Scientist: A helical tyrosine lies amid small, greasy and charged residues on our target, a plasmid stabilization protein from Hyphomicrobiales.

The target sequence is: MSVRVGFSERAIADLQSIYDYIAPRGSERIARDYVARLYAYCLDFQVFPERGVHRDDLRPGLRLIGYRRQATIAFAVLGNDVTILRVFQRGRDIEALLQDDEPA

The starting nanobody, numbered sequentially rather than by an antibody scheme, is: QVQLVESGGGLVQPGGSLRLSCAASGFTFSEYLMIWVRQAPGKGPEWIAYIYRQLIGFRDDSTKGRFTISRDNAKNTLYLQMTSLKPEDTALYYCARSGVGRDELKYRGPGTQVTVSS

How do they meet?

Colleague: The structures and binding effects here are all computed, so none is an experimental finding. That tyrosine, target Tyr39, meets binder Leu33, Ser98 and Glu104. Binder Tyr50 and Tyr52 hydrogen-bond to target Asp44 and Asp33, respectively.

Scientist: The first trial combines Y52K, F58L, V100Y and R102H. Would that mature affinity?

Colleague: No, predicted affinity erodes sharply. Binder Tyr52 lies against target Asp33, Ala36 and Arg37, binder Val100 and Arg102 reach target Gln16, and binder Phe58 has no steady partner. The variant cannot be placed reliably, so blame is hard to assign.

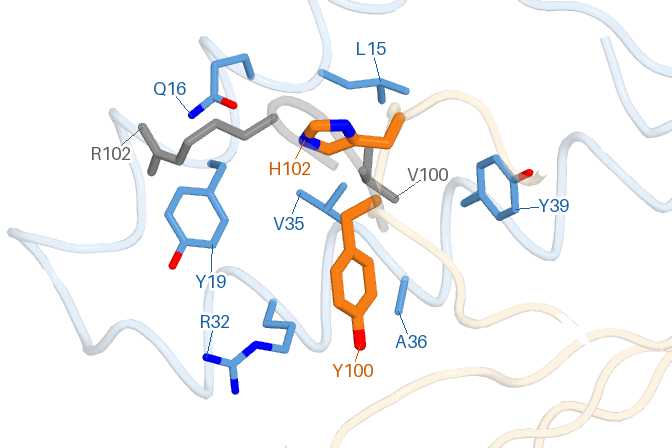
V100Y and R102H are overlaid on the earlier pose near target Gln16 and Val35, with old side chains gray, new ones orange and target residues blue. Only one of the repeated predictions is pictured each time, with dashes for its possible hydrogen bonds; the text goes by what most predictions agree on, which may be fewer bonds.

Scientist: Consider E31R, Y50R, R102G and L105I. Do they raise, lower or preserve binding?

Colleague: They lower predicted binding greatly, leaving the pose uncertain. Binder Glu31 forms salt bridges with target Arg29 and Arg32, which another arginine would probably repel. Losing binder Tyr50's ring against target Ala40, Leu43 and Asp44 may also hurt.

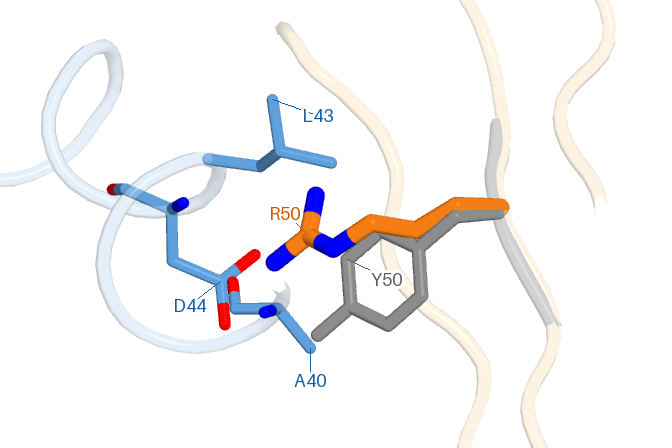
Y50R is overlaid on the earlier pose beside target Ala40, Leu43 and Asp44.

Scientist: Is the effect of R102N alone positive, negative or null?

Colleague: Strongly negative for predicted affinity. Arg102, in the binder's CDR3 loop, rests against target Gln16. Asparagine may be too short to do likewise, though no dependable pose confirms this.

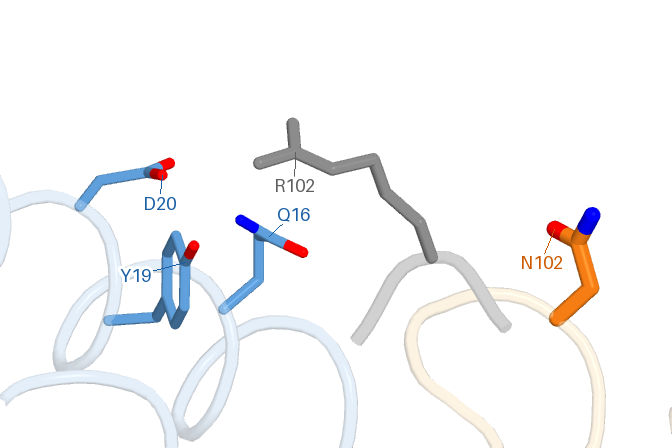
R102N is overlaid on the earlier pose near target Gln16, Tyr19 and Asp20.

Scientist: Which way does affinity move with R102Y?

Colleague: Downward in the prediction, though less steeply. The placement is again unclear, but bulk alone apparently cannot replace arginine beside target Gln16. The starting sequence remains the working design.

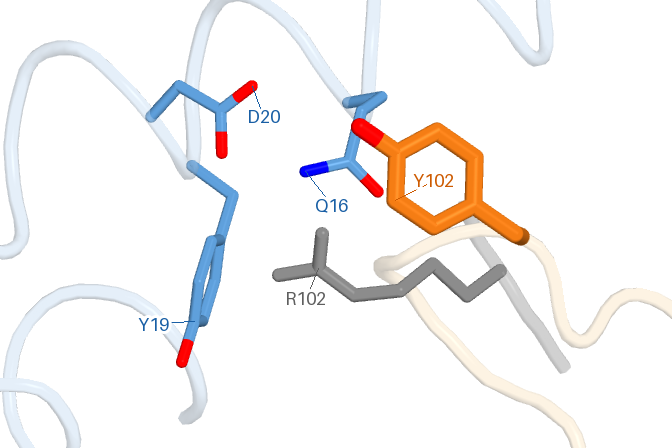
R102Y is shown near target Gln16, Tyr19 and Asp20.

Scientist: Would S98F count as an affinity-maturing swap?

Colleague: Yes, it matures predicted affinity and enters the working design. In CDR3, serine meets only target Tyr39, whereas phenylalanine also reaches Leu15, Val35 and Ala36. The ring probably covers a hydrophobic patch that serine leaves open.

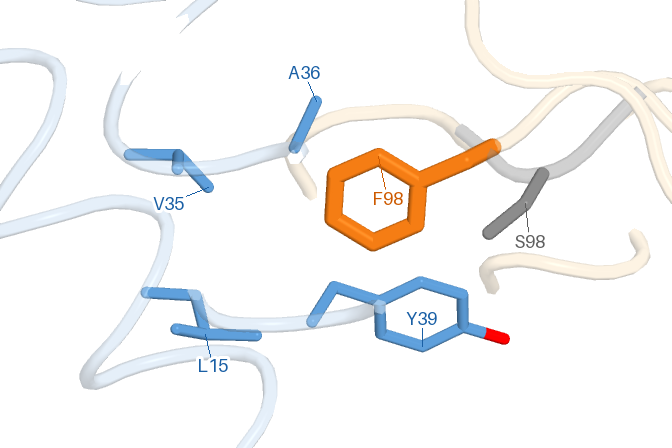
S98F is shown with target Leu15, Val35, Ala36 and Tyr39.

Scientist: Consider adding F29V, E31D, Q54D and V100I. What happens to binding?

Colleague: Predicted binding rises greatly, and all four join the working design. Binder Ile100 keeps valine's contacts with target Gln16 and Tyr19 and adds Val35, plausibly through its extra carbon. Binder Asp54 grazes the oppositely charged target Arg37. Binder position 31 gives up what are by now faint contacts, and position 29 stays disengaged. Elsewhere, binder Ile35 gains target Tyr39, and binder Arg59 is no longer near the like charge of target Arg4. No single swap can take the credit.

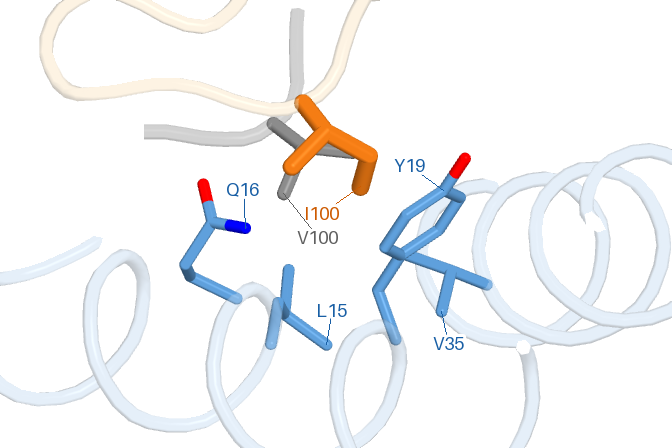
V100I is shown with target Leu15, Gln16, Tyr19 and Val35.

Scientist: Is R59E positive, negative or null for affinity?

Colleague: Very negative, as modelled. Arg59, in the binder's CDR2, hydrogen-bonds to target Gln46. Glutamate is shorter, reverses the charge and lacks arginine's donor groups, any of which could matter, but its pose is unresolved.

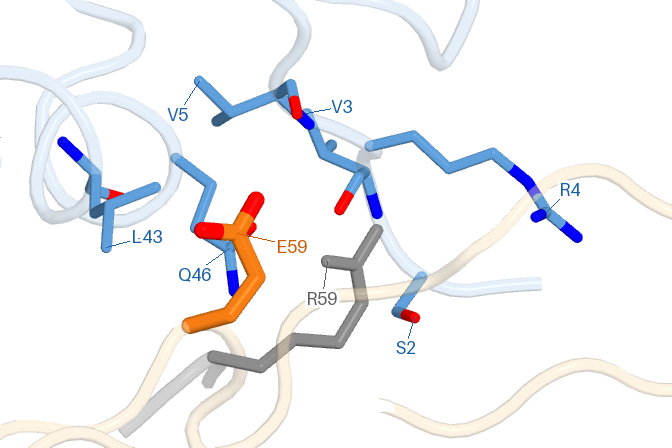
R59E is overlaid on the earlier pose near target Arg4, Leu43 and Gln46.

Scientist: Where does affinity go with L33D, F98D, R102F and E104A?

Colleague: Far downward in the prediction, with no trustworthy pose. Binder Leu33 and Phe98 both cover target Ala36 and Tyr39, where burying aspartates is probably costly. Alanine also cannot keep binder Glu104's hydrogen bond to that tyrosine.

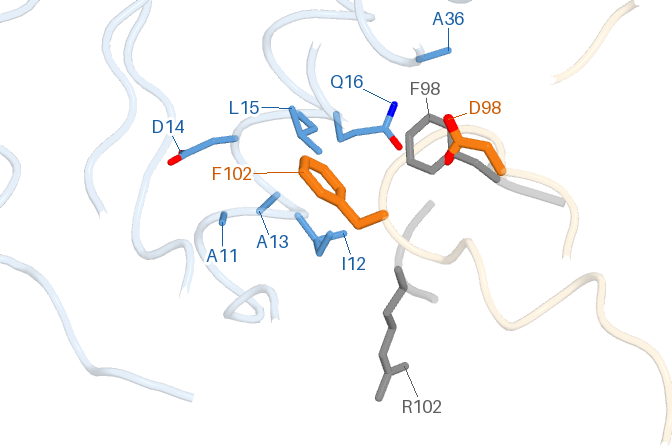
F98D and R102F are overlaid on the earlier pose near target Ile12, Leu15 and Ala36.

Scientist: Would L33E, F98D, I100A and R102Y mature affinity?

Colleague: No, computed affinity erodes badly, and the placement is doubtful. Acids replace two hydrophobic contacts, while alanine probably cannot span target Gln16, Tyr19 and Val35 as binder Ile100 does.

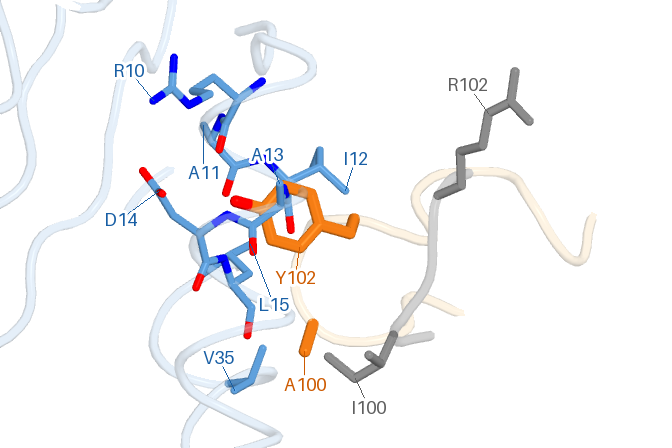
R102Y and I100A are overlaid on the earlier pose near target Ile12, Leu15 and Val35.

Scientist: Take D54Q, F98D, I100V and E104D. Do they raise, lower or preserve binding?

Colleague: They lower modelled binding steeply. The nanobody sits differently, with its Asp98 and Val100 making backbone-to-backbone hydrogen bonds to target Phe7 and Val5. These apparently cannot make up for leaving the patch around target Val35 and Tyr39.

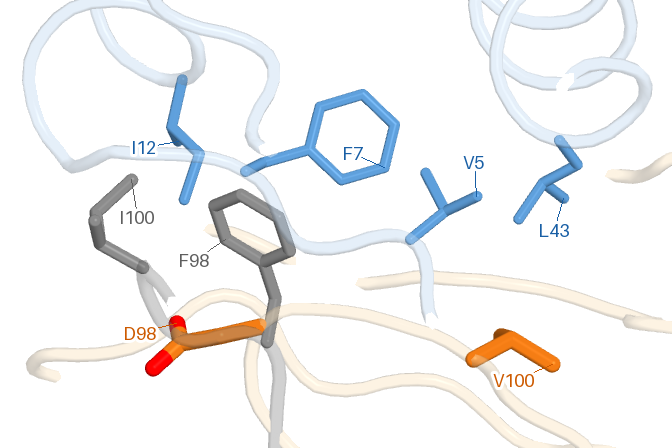
I100V and F98D are shown near target Val5, Phe7 and Leu43, with the old binder overlaid on the new pose.

Scientist: Is the effect of R59Q positive, negative or null?

Colleague: Strongly negative for predicted affinity. Binder Gln59 still hydrogen-bonds to target Gln46, now through backbone, so the contacts hardly explain the size of the loss. Together with R59E, this suggests that arginine's reach or charge matters.

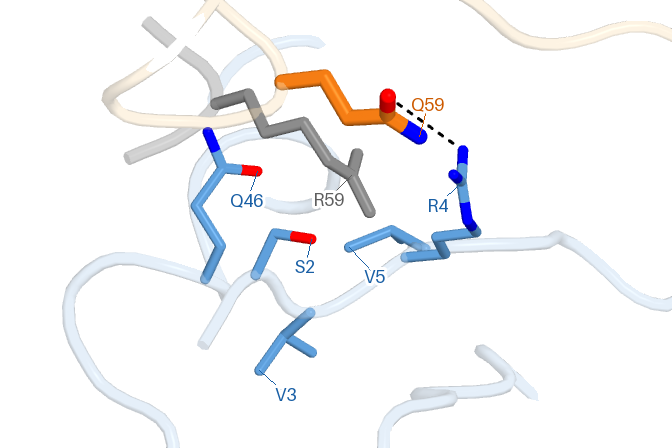
R59Q is shown with target Arg4, Val5 and Gln46.

Scientist: Which direction does affinity take with Y32A, Y52W, I100T and L105F?

Colleague: Sharply downward, as computed, without a settled pose. Alanine removes binder Tyr32's ring from target Arg32, tryptophan lacks binder Tyr52's hydroxyl, and threonine brings polarity toward target Val35. Any of these could contribute.

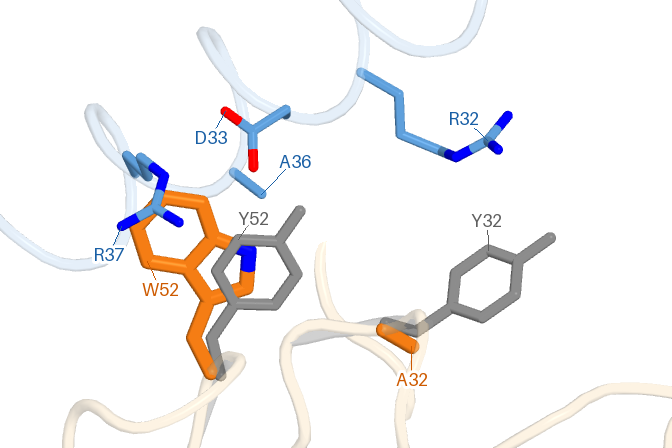
Y52W and Y32A are overlaid on the earlier pose beside target Arg32, Asp33, Ala36 and Arg37.

Scientist: Would E104W be an affinity-maturing change?

Colleague: No, it erodes predicted affinity severely. Tryptophan keeps target Ile12 and adds Leu15, but loses glutamate's contact and hydrogen bond with Tyr39. Binder Leu33 and Ile35 lose that tyrosine too, suggesting the glutamate helps hold this cluster together.

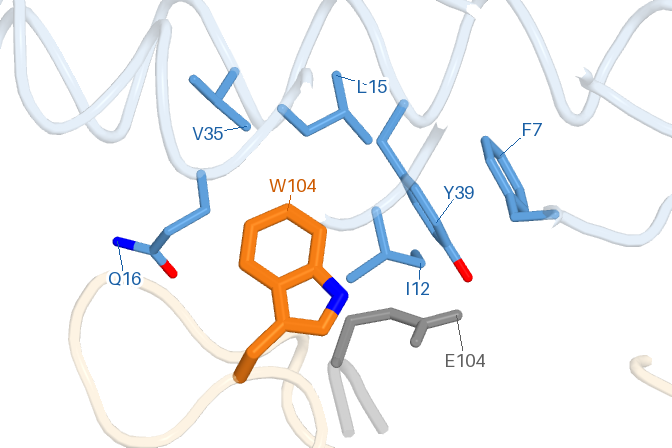
E104W is shown with target Ile12, Leu15 and Tyr39.

Scientist: Consider V29F, L33P, F98D and I100V. How does binding respond?

Colleague: Predicted binding falls heavily, and no reliable arrangement emerges. Proline may distort the binder's CDR1 backbone, while aspartate and valine offer less hydrophobic surface to target Val35.

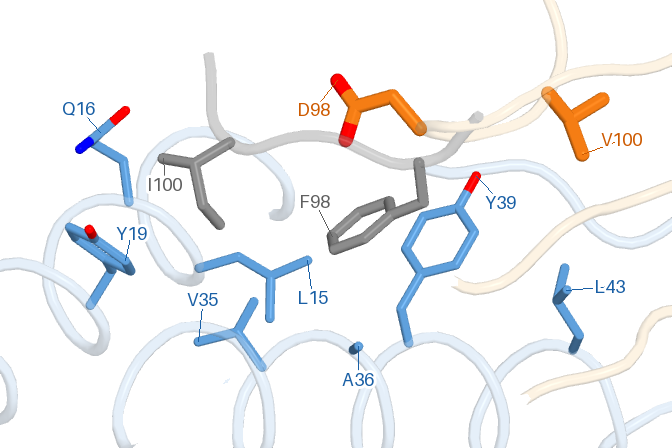
I100V and F98D are overlaid on the earlier pose near target Tyr19, Val35 and Tyr39.

Scientist: Are L33E, D54E, F98D and R102K together positive, negative or null?

Colleague: Deeply negative for expected affinity, with the pose in doubt. The swaps at binder positions 54 and 102 conserve charge at glancing contacts, so the new acids facing target Ala36 and Tyr39 are likelier culprits.

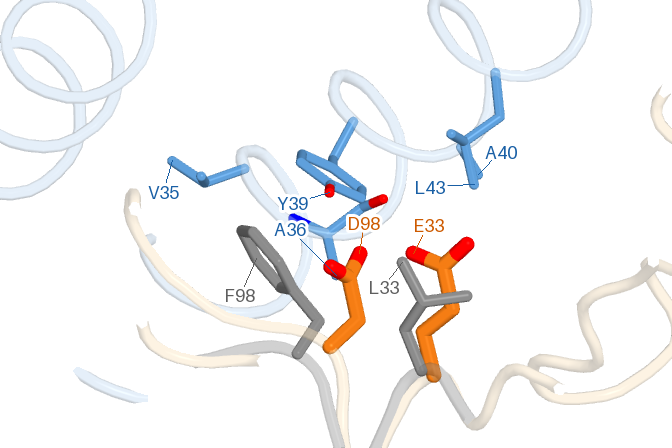
L33E and F98D are overlaid on the earlier pose near target Ala36, Tyr39 and Ala40.

Scientist: Which way does affinity move with the reversal F98S?

Colleague: Far downward in the model. Serine keeps target Tyr39 but loses Val35 and Ala36, and the nanobody shifts. Binder Ile35 leaves target Tyr39, binder Ile100 leaves target Val35, and binder Gly101 loses its backbone hydrogen bond to target Gln16. The ring seems to position its neighbours as well.

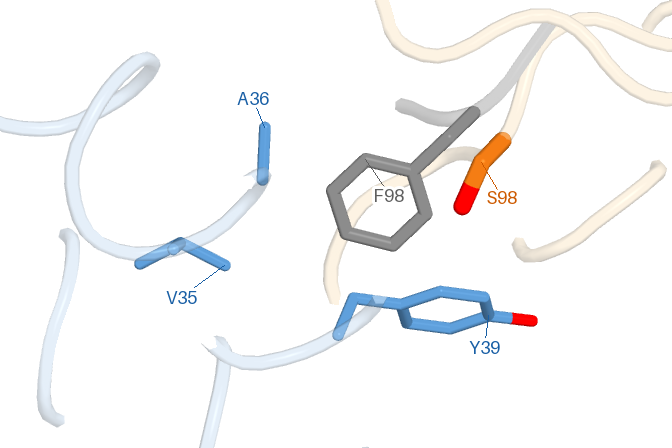
F98S is shown with target Val35, Ala36 and Tyr39.

Scientist: Would L33E, D54E, F98D and R102Y mature affinity?

Colleague: No, predicted affinity erodes greatly, and the variant has no convincing placement. Tyrosine or lysine at binder position 102 gives the same verdict, which points toward the shared swaps, probably the loss of binder Leu33 and Phe98.

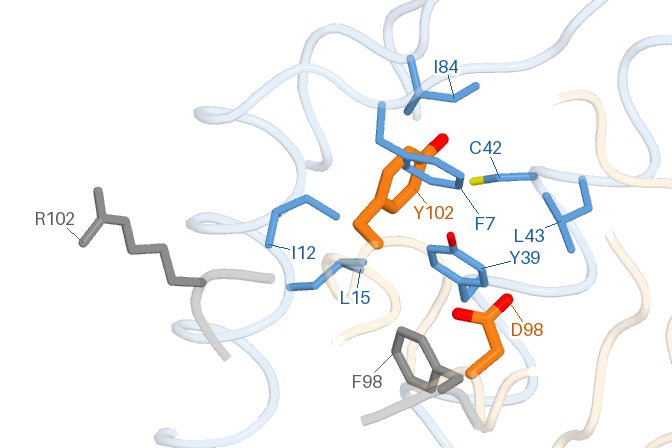
R102Y and F98D are overlaid on the earlier pose near target Ile12, Leu15 and Tyr39.

Scientist: Which design comes out best overall?

Colleague: The one carrying F29V, E31D, Q54D, S98F and V100I. It is predicted to bind far better than the start, with a confidently modelled interface.

Its sequence is: QVQLVESGGGLVQPGGSLRLSCAASGFTVSDYLMIWVRQAPGKGPEWIAYIYRDLIGFRDDSTKGRFTISRDNAKNTLYLQMTSLKPEDTALYYCARFGIGRDELKYRGPGTQVTVSS

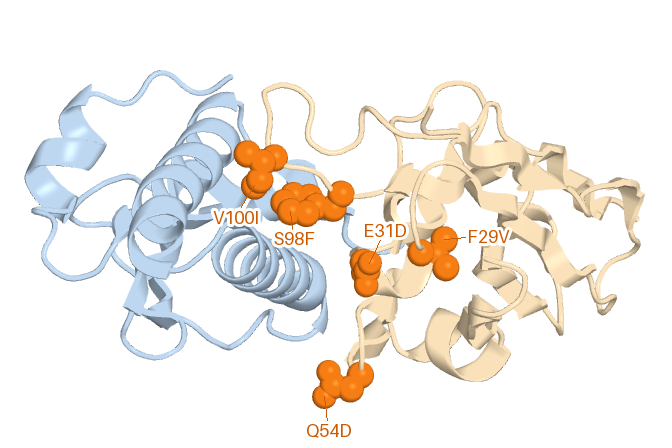
The final complex shows the target in pale blue and the binder in pale orange, with side chains changed from the start as orange spheres.

Scientist: What does this target want from a binder?

Colleague: The predictions favor hydrophobic cover over target Val35, Ala36 and Tyr39, supplied by an aromatic ring at binder position 98 and aliphatic side chains at 33, 35 and 100. Around that core, they favor keeping hydrogen bonds from binder Glu104, Arg59, Tyr50 and Tyr52 to target Tyr39, Gln46, Asp44 and Asp33, respectively, though neither binder tyrosine is tested alone. Arginine is preferred at binder position 102, at least in the starting design. They disfavor shrinking binder Phe98, replacing Arg59 with shorter polar residues, trading Glu104 for bulk, and combinations that put acids into the hydrophobic core.